# A nanobody against CheX, mutant by mutant

The starting design is a nanobody (VHH) that sits against a largely helical patch of the chemotaxis protein CheX from Breoghania. Every structure and effect described here comes from computer prediction, not measurement.

Target: MLIINLPEHLDIEAASDLKATLTAEDGGDRAVCVNAQQVSRVGTACIQVLLSAGRSLSTEGRTFTINAPSPAFLAACADLGLVEELQRWSTD

Starting design: DVQLVESGGGLVQPGGSLRLSCAASESLSSIWLMAWYRQGPGEQRELVAVITLGGSTDYADSVKGRFTISRDNAKNMVYLLMSNLRPEDTAVYYCNRDRSSPWGQGTQVTVSS

A model of the two together, with the target as the first chain:
Amino acid sequence: MLIINLPEHLDIEAASDLKATLTAEDGGDRAVCVNAQQVSRVGTACIQVLLSAGRSLSTEGRTFTINAPSPAFLAACADLGLVEELQRWSTD
Amino acid sequence: DVQLVESGGGLVQPGGSLRLSCAASESLSSIWLMAWYRQGPGEQRELVAVITLGGSTDYADSVKGRFTISRDNAKNMVYLLMSNLRPEDTAVYYCNRDRSSPWGQGTQVTVSS
């Protein structure tokens, strides 16, 4: 299992790092778990990277989950209209 | 989509309190986020408060310490307790899951001396 702990500030640099990490998992067989409890500021780029990864891993039949999303993370997703889509990868 | 009906608005003096209610047509027990938004005259709709399925909350800076969001999943209700109201809180208040979901009619809150 690959565990990704999102940093407090999800800016453009964090989005680039996240994309690189998730791209390295292409064609692999590990489940991916993203912990979002510490997020306090979110840029749209990171949310799009997570959407892309969730769709890609689901197509490969691999597990992708977003754990413990903070209220700030979900507020940003709500402003983009993406909470229901991202909720597909919730554990509960 | 879940149908959401807002109520509890009204005219109130500055410093007063109101509790807004949001009744959902479907169970809230699996809904990751519920939120209150507001839209003042000539303004864009802004996010005011959010509550996660686990009960964690976040607030806009303008209302922090004065407003409290809560949810009662057994009754399919979301609430916004507004205290120490100010004239700038005057708006139509809406509950929703996110911006892409259909909006209800909202409930008008007017804070006027």
């Amino acid at each position: 299992m690959l565990i990704i702990n999102l940093p407090e500030h999800l800016d453009i640099e964090a989005a680039s790092d996240l994309k690189a990490t998730l791209t390295a998992e292409d064609g692999g067989d590990r489940a991916v778990c993203v912990n979002a409890q510490q997020v306090s500021r979110v840029g749209t780029a990171c949310i799009q990277v997570l959407l892309s990864a969730g769709r890609s891993l689901s197509t490969e039949g691999r597990t992708f989950t977003i754990n413990a999303p903070s209220p700030a993370f979900l507020a940003a997703c709500a402003d983009l209209g993406l909470v229901e889509e991202l909720q597909r990868w919730s554990t509960d | 989509d879940v149908q959401l009906v807002e109520s509890g608005g009204g005219l109130v003096q500055p410093g007063g309190s109101l509790r807004l209610s949001c009744a959902a047509s479907e169970s809230l027990s699996s809904i990751w986020l519920m939120a209150w938004y507001r839209q003042g005259p000539g303004e864009q709709r802004e996010l005011v408060a959010v509550i996660t399925l686990g009960g964690s909350t976040d607030y806009a800076d303008s209302v922090k310490g004065r407003f409290t969001i809560s949810r009662d999943n057994a009754k399919n209700m979301v609430y916004l307790l507004m205290s120490n109201l100010r004239p700038e809180d005057t708006a139509v208040y809406y509950c929703n899951r996110d911006r892409s979901s259909p909006w209800g009619q909202g409930t008008q809150v007017t804070v006027s001396s």

Numbering is sequential along each chain, not an antibody scheme, and residues belong to the binder unless marked as the target's.

In the CDR1 loop, Trp32 lies against target Pro69, Leu74, Val83, Leu86, Gln87 and Ser90, with Leu33 alongside. CDR2 covers target Pro71, and framework Leu47 meets target Ala75 and Asp79. In CDR3, Arg97 and Arg99 form salt bridges with target Glu84 and Asp79 respectively, while Asp98 and Ser100 hydrogen-bond to the target's backbone.

## 1. Gly54 to Arg, Asp58 to Trp

This CDR2 mutant is predicted to bind better than the starting design. Gly54 has no lasting contact, whereas Arg54 forms a salt bridge with target Asp92. Trp58 extends the old contact with target Pro71 to Ala72 and Ala75, a nonpolar surface that probably suits a ring better than a carboxylate. Either substitution may be responsible, and both enter the working design.

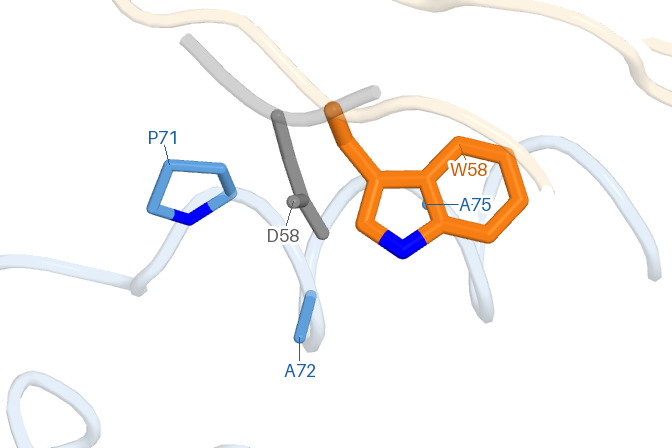
Asp58 to Trp, with the old side chain gray, the new one orange, and target Pro71, Ala72 and Ala75 blue. The close-ups each come from a single predicted structure, whose polar contacts are dashed; the discussion ignores those that don't recur across predictions.

## 2. Arg54 to Tyr, Asp98 to Asn

The predicted effect is negative. The nanobody changes pose, and position 54 trades its salt bridge for contact with target Ser70, Pro71 and Leu74. Asn98 rests against target Glu84 and Gln87 without the aspartate's hydrogen bonds to the backbone of target Val83 and Glu84. Either loss could matter, and neither substitution is kept.

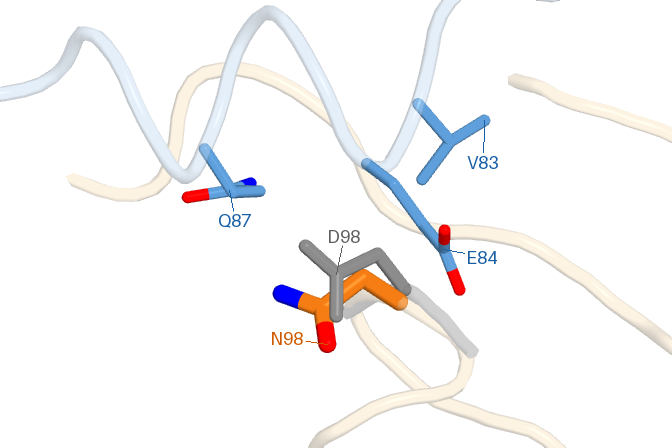
Asp98 to Asn near target Val83, Glu84 and Gln87, with the old binder overlaid on the new pose.

## 3. Arg97 to Leu, Arg99 to Met

Together these are predicted to weaken binding greatly, and they are dropped. Uncharged side chains cannot replace the salt bridges to target Glu84 and Asp79. The mutant cannot be placed reliably, so this explanation is inferred from the old contacts.

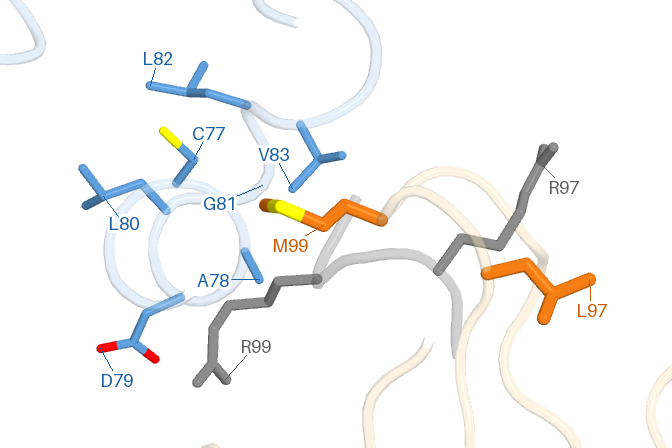
Arg97 to Leu and Arg99 to Met, overlaid on the earlier pose beside target Cys77 through Val83.

## 4. Trp32 to Pro, Leu33 to Phe, Ser100 to Ala

This mutant is expected to be a much weaker binder and is set aside. Its position is uncertain, but each substitution has a plausible cost. Proline removes the broad tryptophan ring, phenylalanine may crowd target Leu74 and Val83, and alanine lacks the hydroxyl that bonds to the backbone of target Gly81.

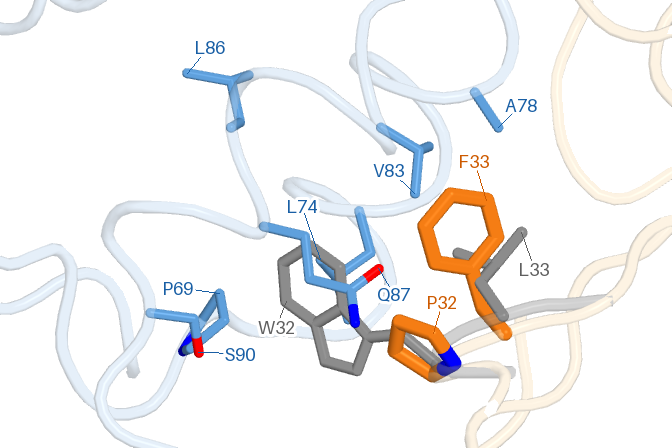
Trp32 to Pro and Leu33 to Phe, overlaid on the earlier pose near target Leu74, Val83 and Leu86.

## 5. Ser30 to Tyr, Asp98 to Trp

The pair is predicted to destabilize the complex severely and is not kept. Ser30 only grazes target Gln87, while Asp98 fits against target Gly81 and Val83 and bonds to the nearby backbone. Bulk at 98 is thus the likelier problem, though there is no dependable structure to check.

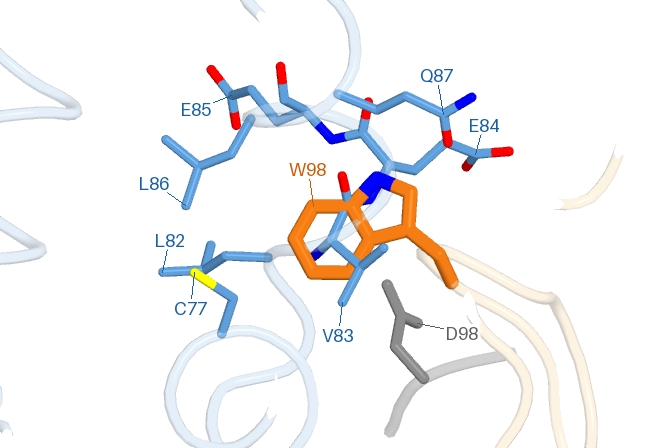
Asp98 to Trp, overlaid on the earlier pose near target Leu82, Val83 and Glu84.

## 6. Arg54 to Leu, Ser100 to Thr

Here the predicted effect is strongly negative, so the working design stands. Leucine cannot pair with target Asp92, and threonine keeps a hydroxyl but adds a methyl group that may fit poorly against target Gly81. With no clear pose, both explanations are tentative.

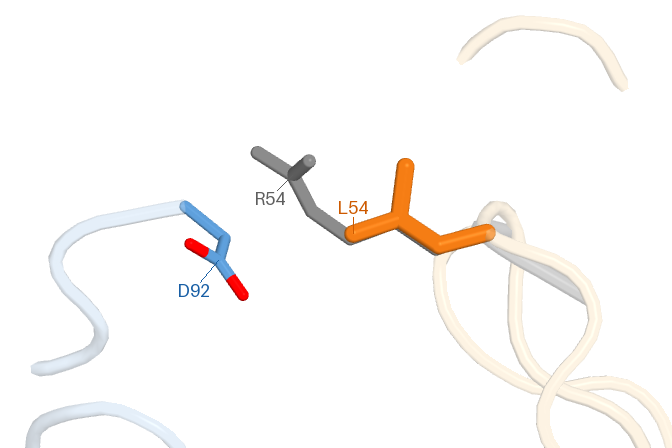
Arg54 to Leu, overlaid on the earlier pose beside target Asp92.

## 7. Leu33 to Thr

This single mutant is predicted to bind far worse and is discarded. Leu33 contacts target Leu74 and Val83, and the shorter, more polar threonine probably covers these hydrophobic side chains poorly. No trustworthy arrangement of the complex emerges.

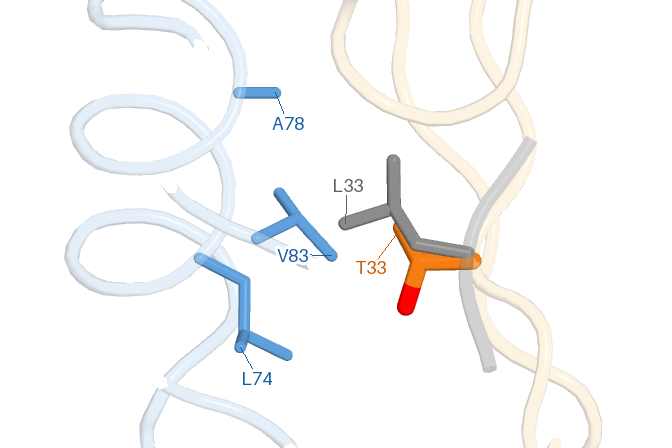
Leu33 to Thr, overlaid on the earlier pose near target Leu74, Ala78 and Val83.

## 8. Trp32 to Lys, Leu33 to Tyr, Asp98 to Ser

These substitutions are predicted to weaken binding sharply, and none is retained. They would bring a charge and a larger, more polar side chain to the patch around target Leu74 and Val83, while serine may not reach the aspartate's backbone partners. The pose is unresolved, and the costs cannot be separated.

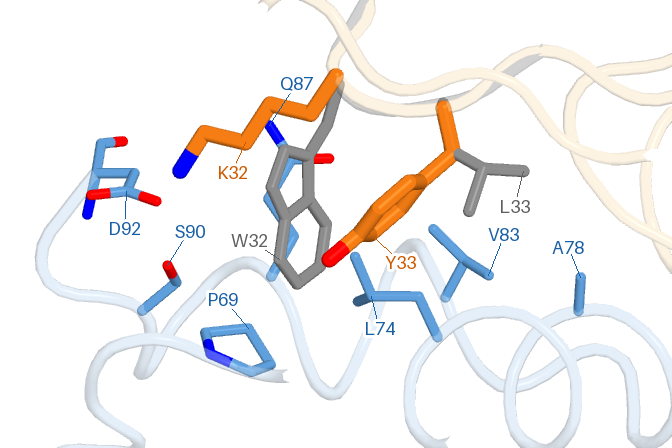
Trp32 to Lys and Leu33 to Tyr, overlaid on the earlier pose near target Leu74, Val83 and Gln87.

## 9. Ser29 to Tyr, Ile31 to Phe, Leu53 to Arg

These substitutions are predicted to strengthen binding, and all join the working design. None of the old residues touches the target consistently. Arg53 now lies against target Asp92 and hydrogen-bonds to its backbone, Phe31 brushes target Gln87, and Tyr29 still has no regular partner. Elsewhere, Leu33 takes over contact with target Ala78 from Asp98, which gains a bond to the backbone of target Leu82. Arg53 is a plausible contributor, but no mutant isolates it.

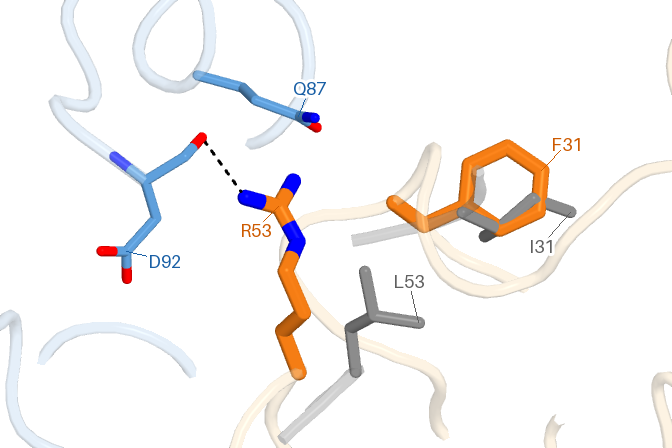
Leu53 to Arg and Ile31 to Phe, with target Gln87 and Asp92.

## 10. Ser30 to Thr, Leu33 to Thr, Ser56 to Asp

The mutant is expected to be a weaker binder and is not adopted. Thr30 gains a backbone hydrogen bond to target Gln87, and Asp56 stays on target Pro71, although Thr52 loses that contact. Thr33 keeps target Leu74 but gives up Ala78 and Val83. As in mutant 7, reduced hydrophobic coverage is a likely cost.

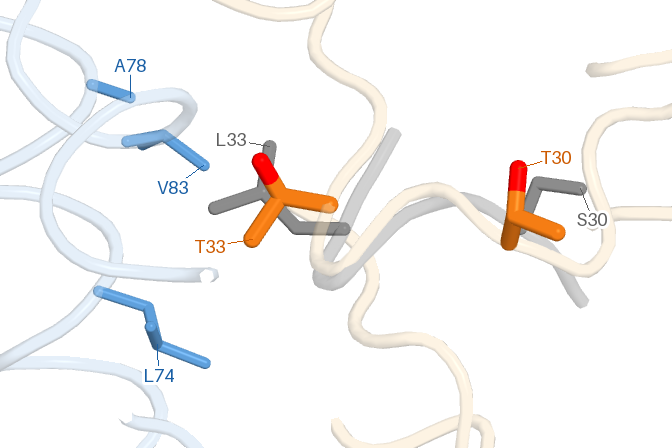
Leu33 to Thr and Ser30 to Thr, with target Leu74, Ala78 and Val83.

## 11. Phe31 to Ile, Trp32 to Pro

This combination is predicted to destabilize the complex greatly and is dropped. No convincing pose is found. Restoring isoleucine affects only a glancing contact with target Gln87, so proline is the likelier cause: it removes the tryptophan's extensive packing and its hydrogen bond to target Ser90, and may distort the loop.

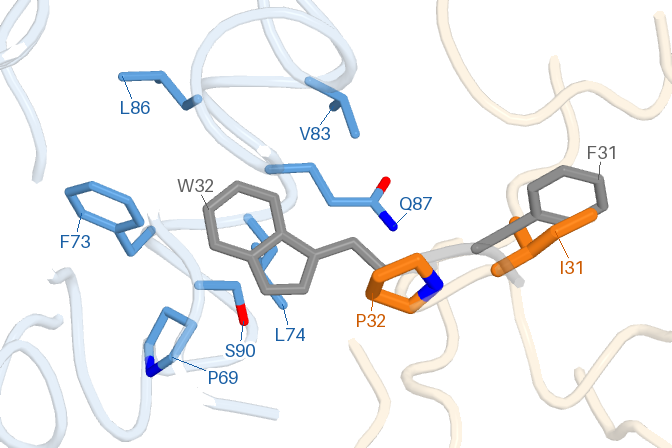
Trp32 to Pro and Phe31 to Ile, overlaid on the earlier pose near target Leu74, Gln87 and Ser90.

## 12. Arg99 to Glu

The predicted effect of this charge reversal is strongly negative, so Arg99 stays. It forms a salt bridge with target Asp79 and bonds to the backbone of target Ala78 and Asp79. Glutamate would presumably be repelled there, though the mutant's placement is uncertain.

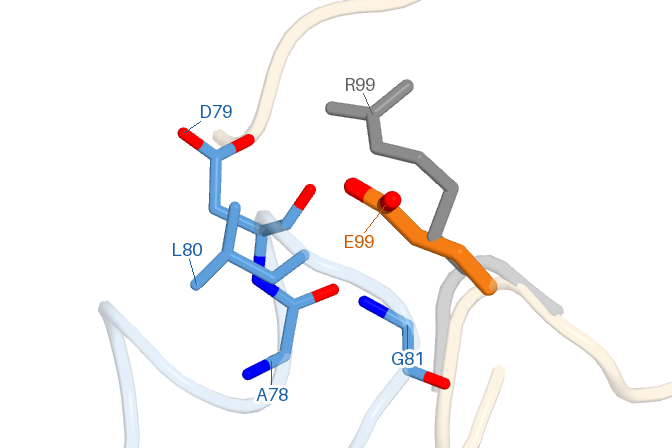
Arg99 to Glu, overlaid on the earlier pose beside target Ala78 through Gly81.

## 13. Thr52 to Gly

Removing this CDR2 side chain is predicted to stabilize the complex, and the substitution is carried forward. Threonine contacts target Pro71 and Leu74, whereas glycine only skims the latter. Leu47 gains target Ala78 while Trp58 loses target Ala72. The contacts do not explain the gain, though glycine may let the loop settle more comfortably.

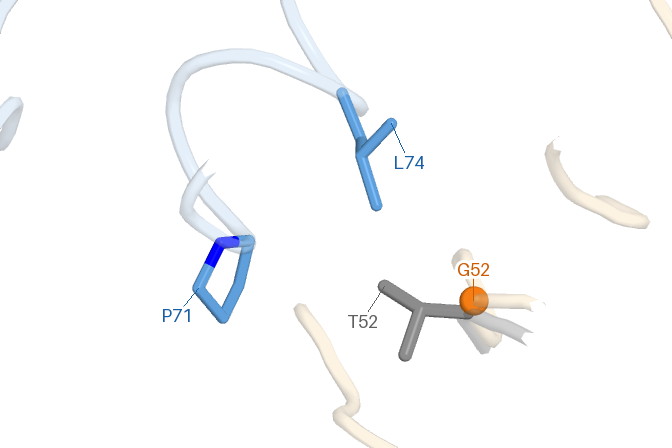
Thr52 to Gly, with target Pro71 and Leu74.

## 14. Asp98 to Tyr

The mutant is predicted to bind much worse, so Asp98 remains. Its compact carboxylate is well suited to accepting hydrogen bonds from the backbone of target Leu82, Val83 and Glu84. Tyrosine probably can neither fit there nor replace those bonds, and the mutant has no reliable pose.

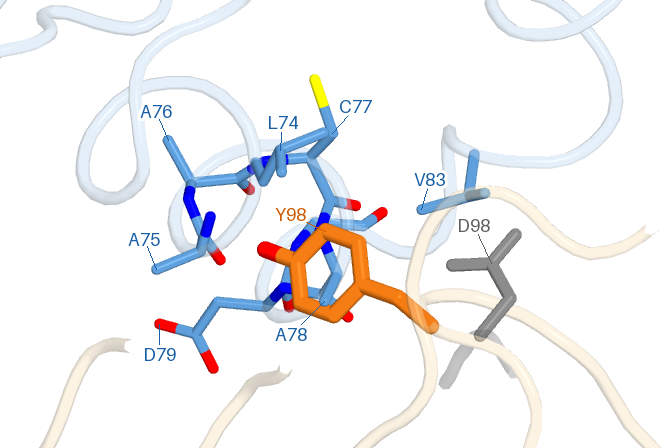
Asp98 to Tyr, overlaid on the earlier pose near target Leu74 through Leu80 and Val83.

## 15. Trp32 to Thr

This substitution is predicted to weaken binding greatly and is not kept. Threonine loses target Pro69, Phe73 and Ser90 and makes only faint contact with target Leu74, Val83, Leu86, Gln87 and Asp92. New packing of Arg54 against target Asp92 does not compensate, which suggests that the tryptophan's broad coverage matters.

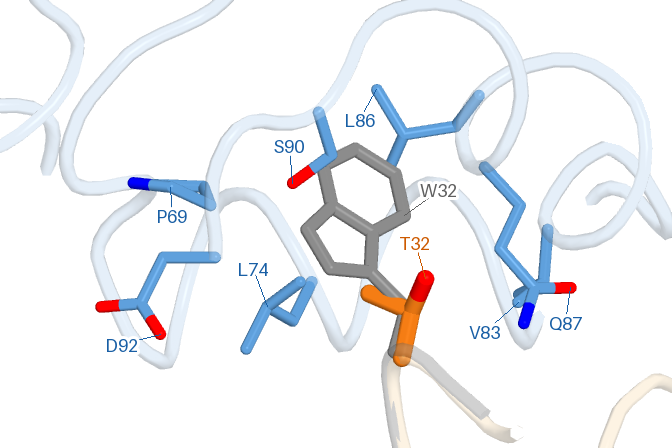
Trp32 to Thr, with target Pro69, Leu74, Val83, Leu86 and Gln87.

## 16. Phe31 to Leu, Leu33 to Tyr

The result is expected to be a far weaker binder, leaving the working design unchanged. Phe31 hardly reaches target Gln87, but Leu33 nestles among target Leu74, Ala78 and Val83, where tyrosine may be too large or polar. The pose is uncertain, and a cost at 31 cannot be excluded.

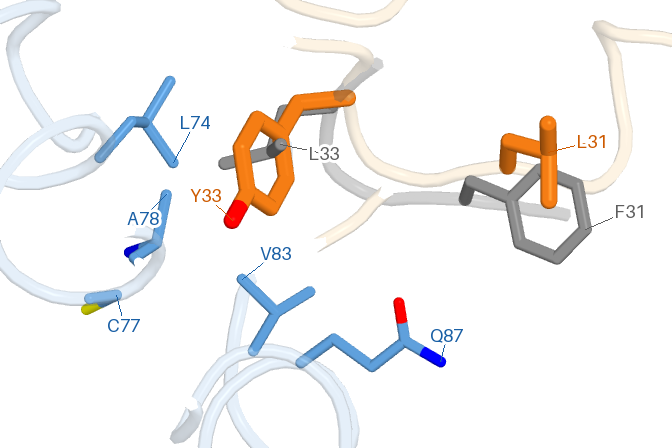
Leu33 to Tyr and Phe31 to Leu, with target Leu74, Ala78, Val83 and Gln87.

## What CheX wants from a binder

The best design is mutant 13, which carries Ser29 to Tyr, Ile31 to Phe, Thr52 to Gly, Leu53 to Arg, Gly54 to Arg and Asp58 to Trp. It is predicted to bind far better than the start, with moderate confidence in the modelled interface.

Final design: DVQLVESGGGLVQPGGSLRLSCAASESLYSFWLMAWYRQGPGEQRELVAVIGRRGSTWYADSVKGRFTISRDNAKNMVYLLMSNLRPEDTAVYYCNRDRSSPWGQGTQVTVSS

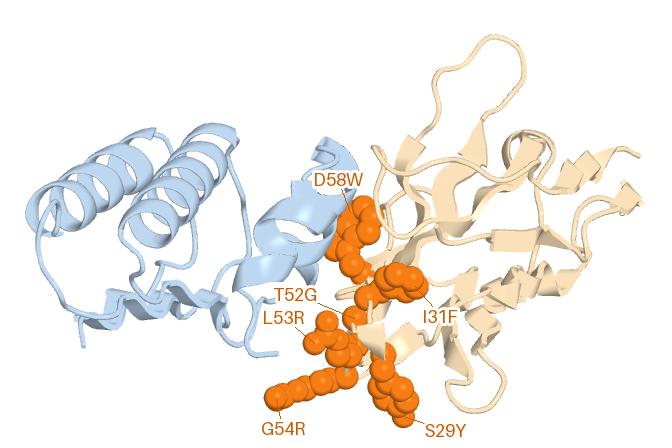
The final complex, with the target pale blue, the binder pale orange and side chains that differ from the start as orange spheres.

The predictions favor a large aromatic at 32 and a medium aliphatic side chain at 33, covering the patch around target Leu74 and Val83. In CDR3 they favor a compact hydrogen-bond acceptor, Asp98, against the target's backbone, and a positive Arg99 facing target Asp79. In CDR2 they prefer glycine to threonine at 52.

Combined substitutions give less direct support to Trp58 over target Pro71 and Ala75, arginines at 53 and 54 near target Asp92, Arg97 opposite target Glu84, and Ser100 beside target Gly81. The predictions argue against shrinking 32, making 33 polar or bulky, placing an aromatic ring at 98, or presenting negative charge at 99.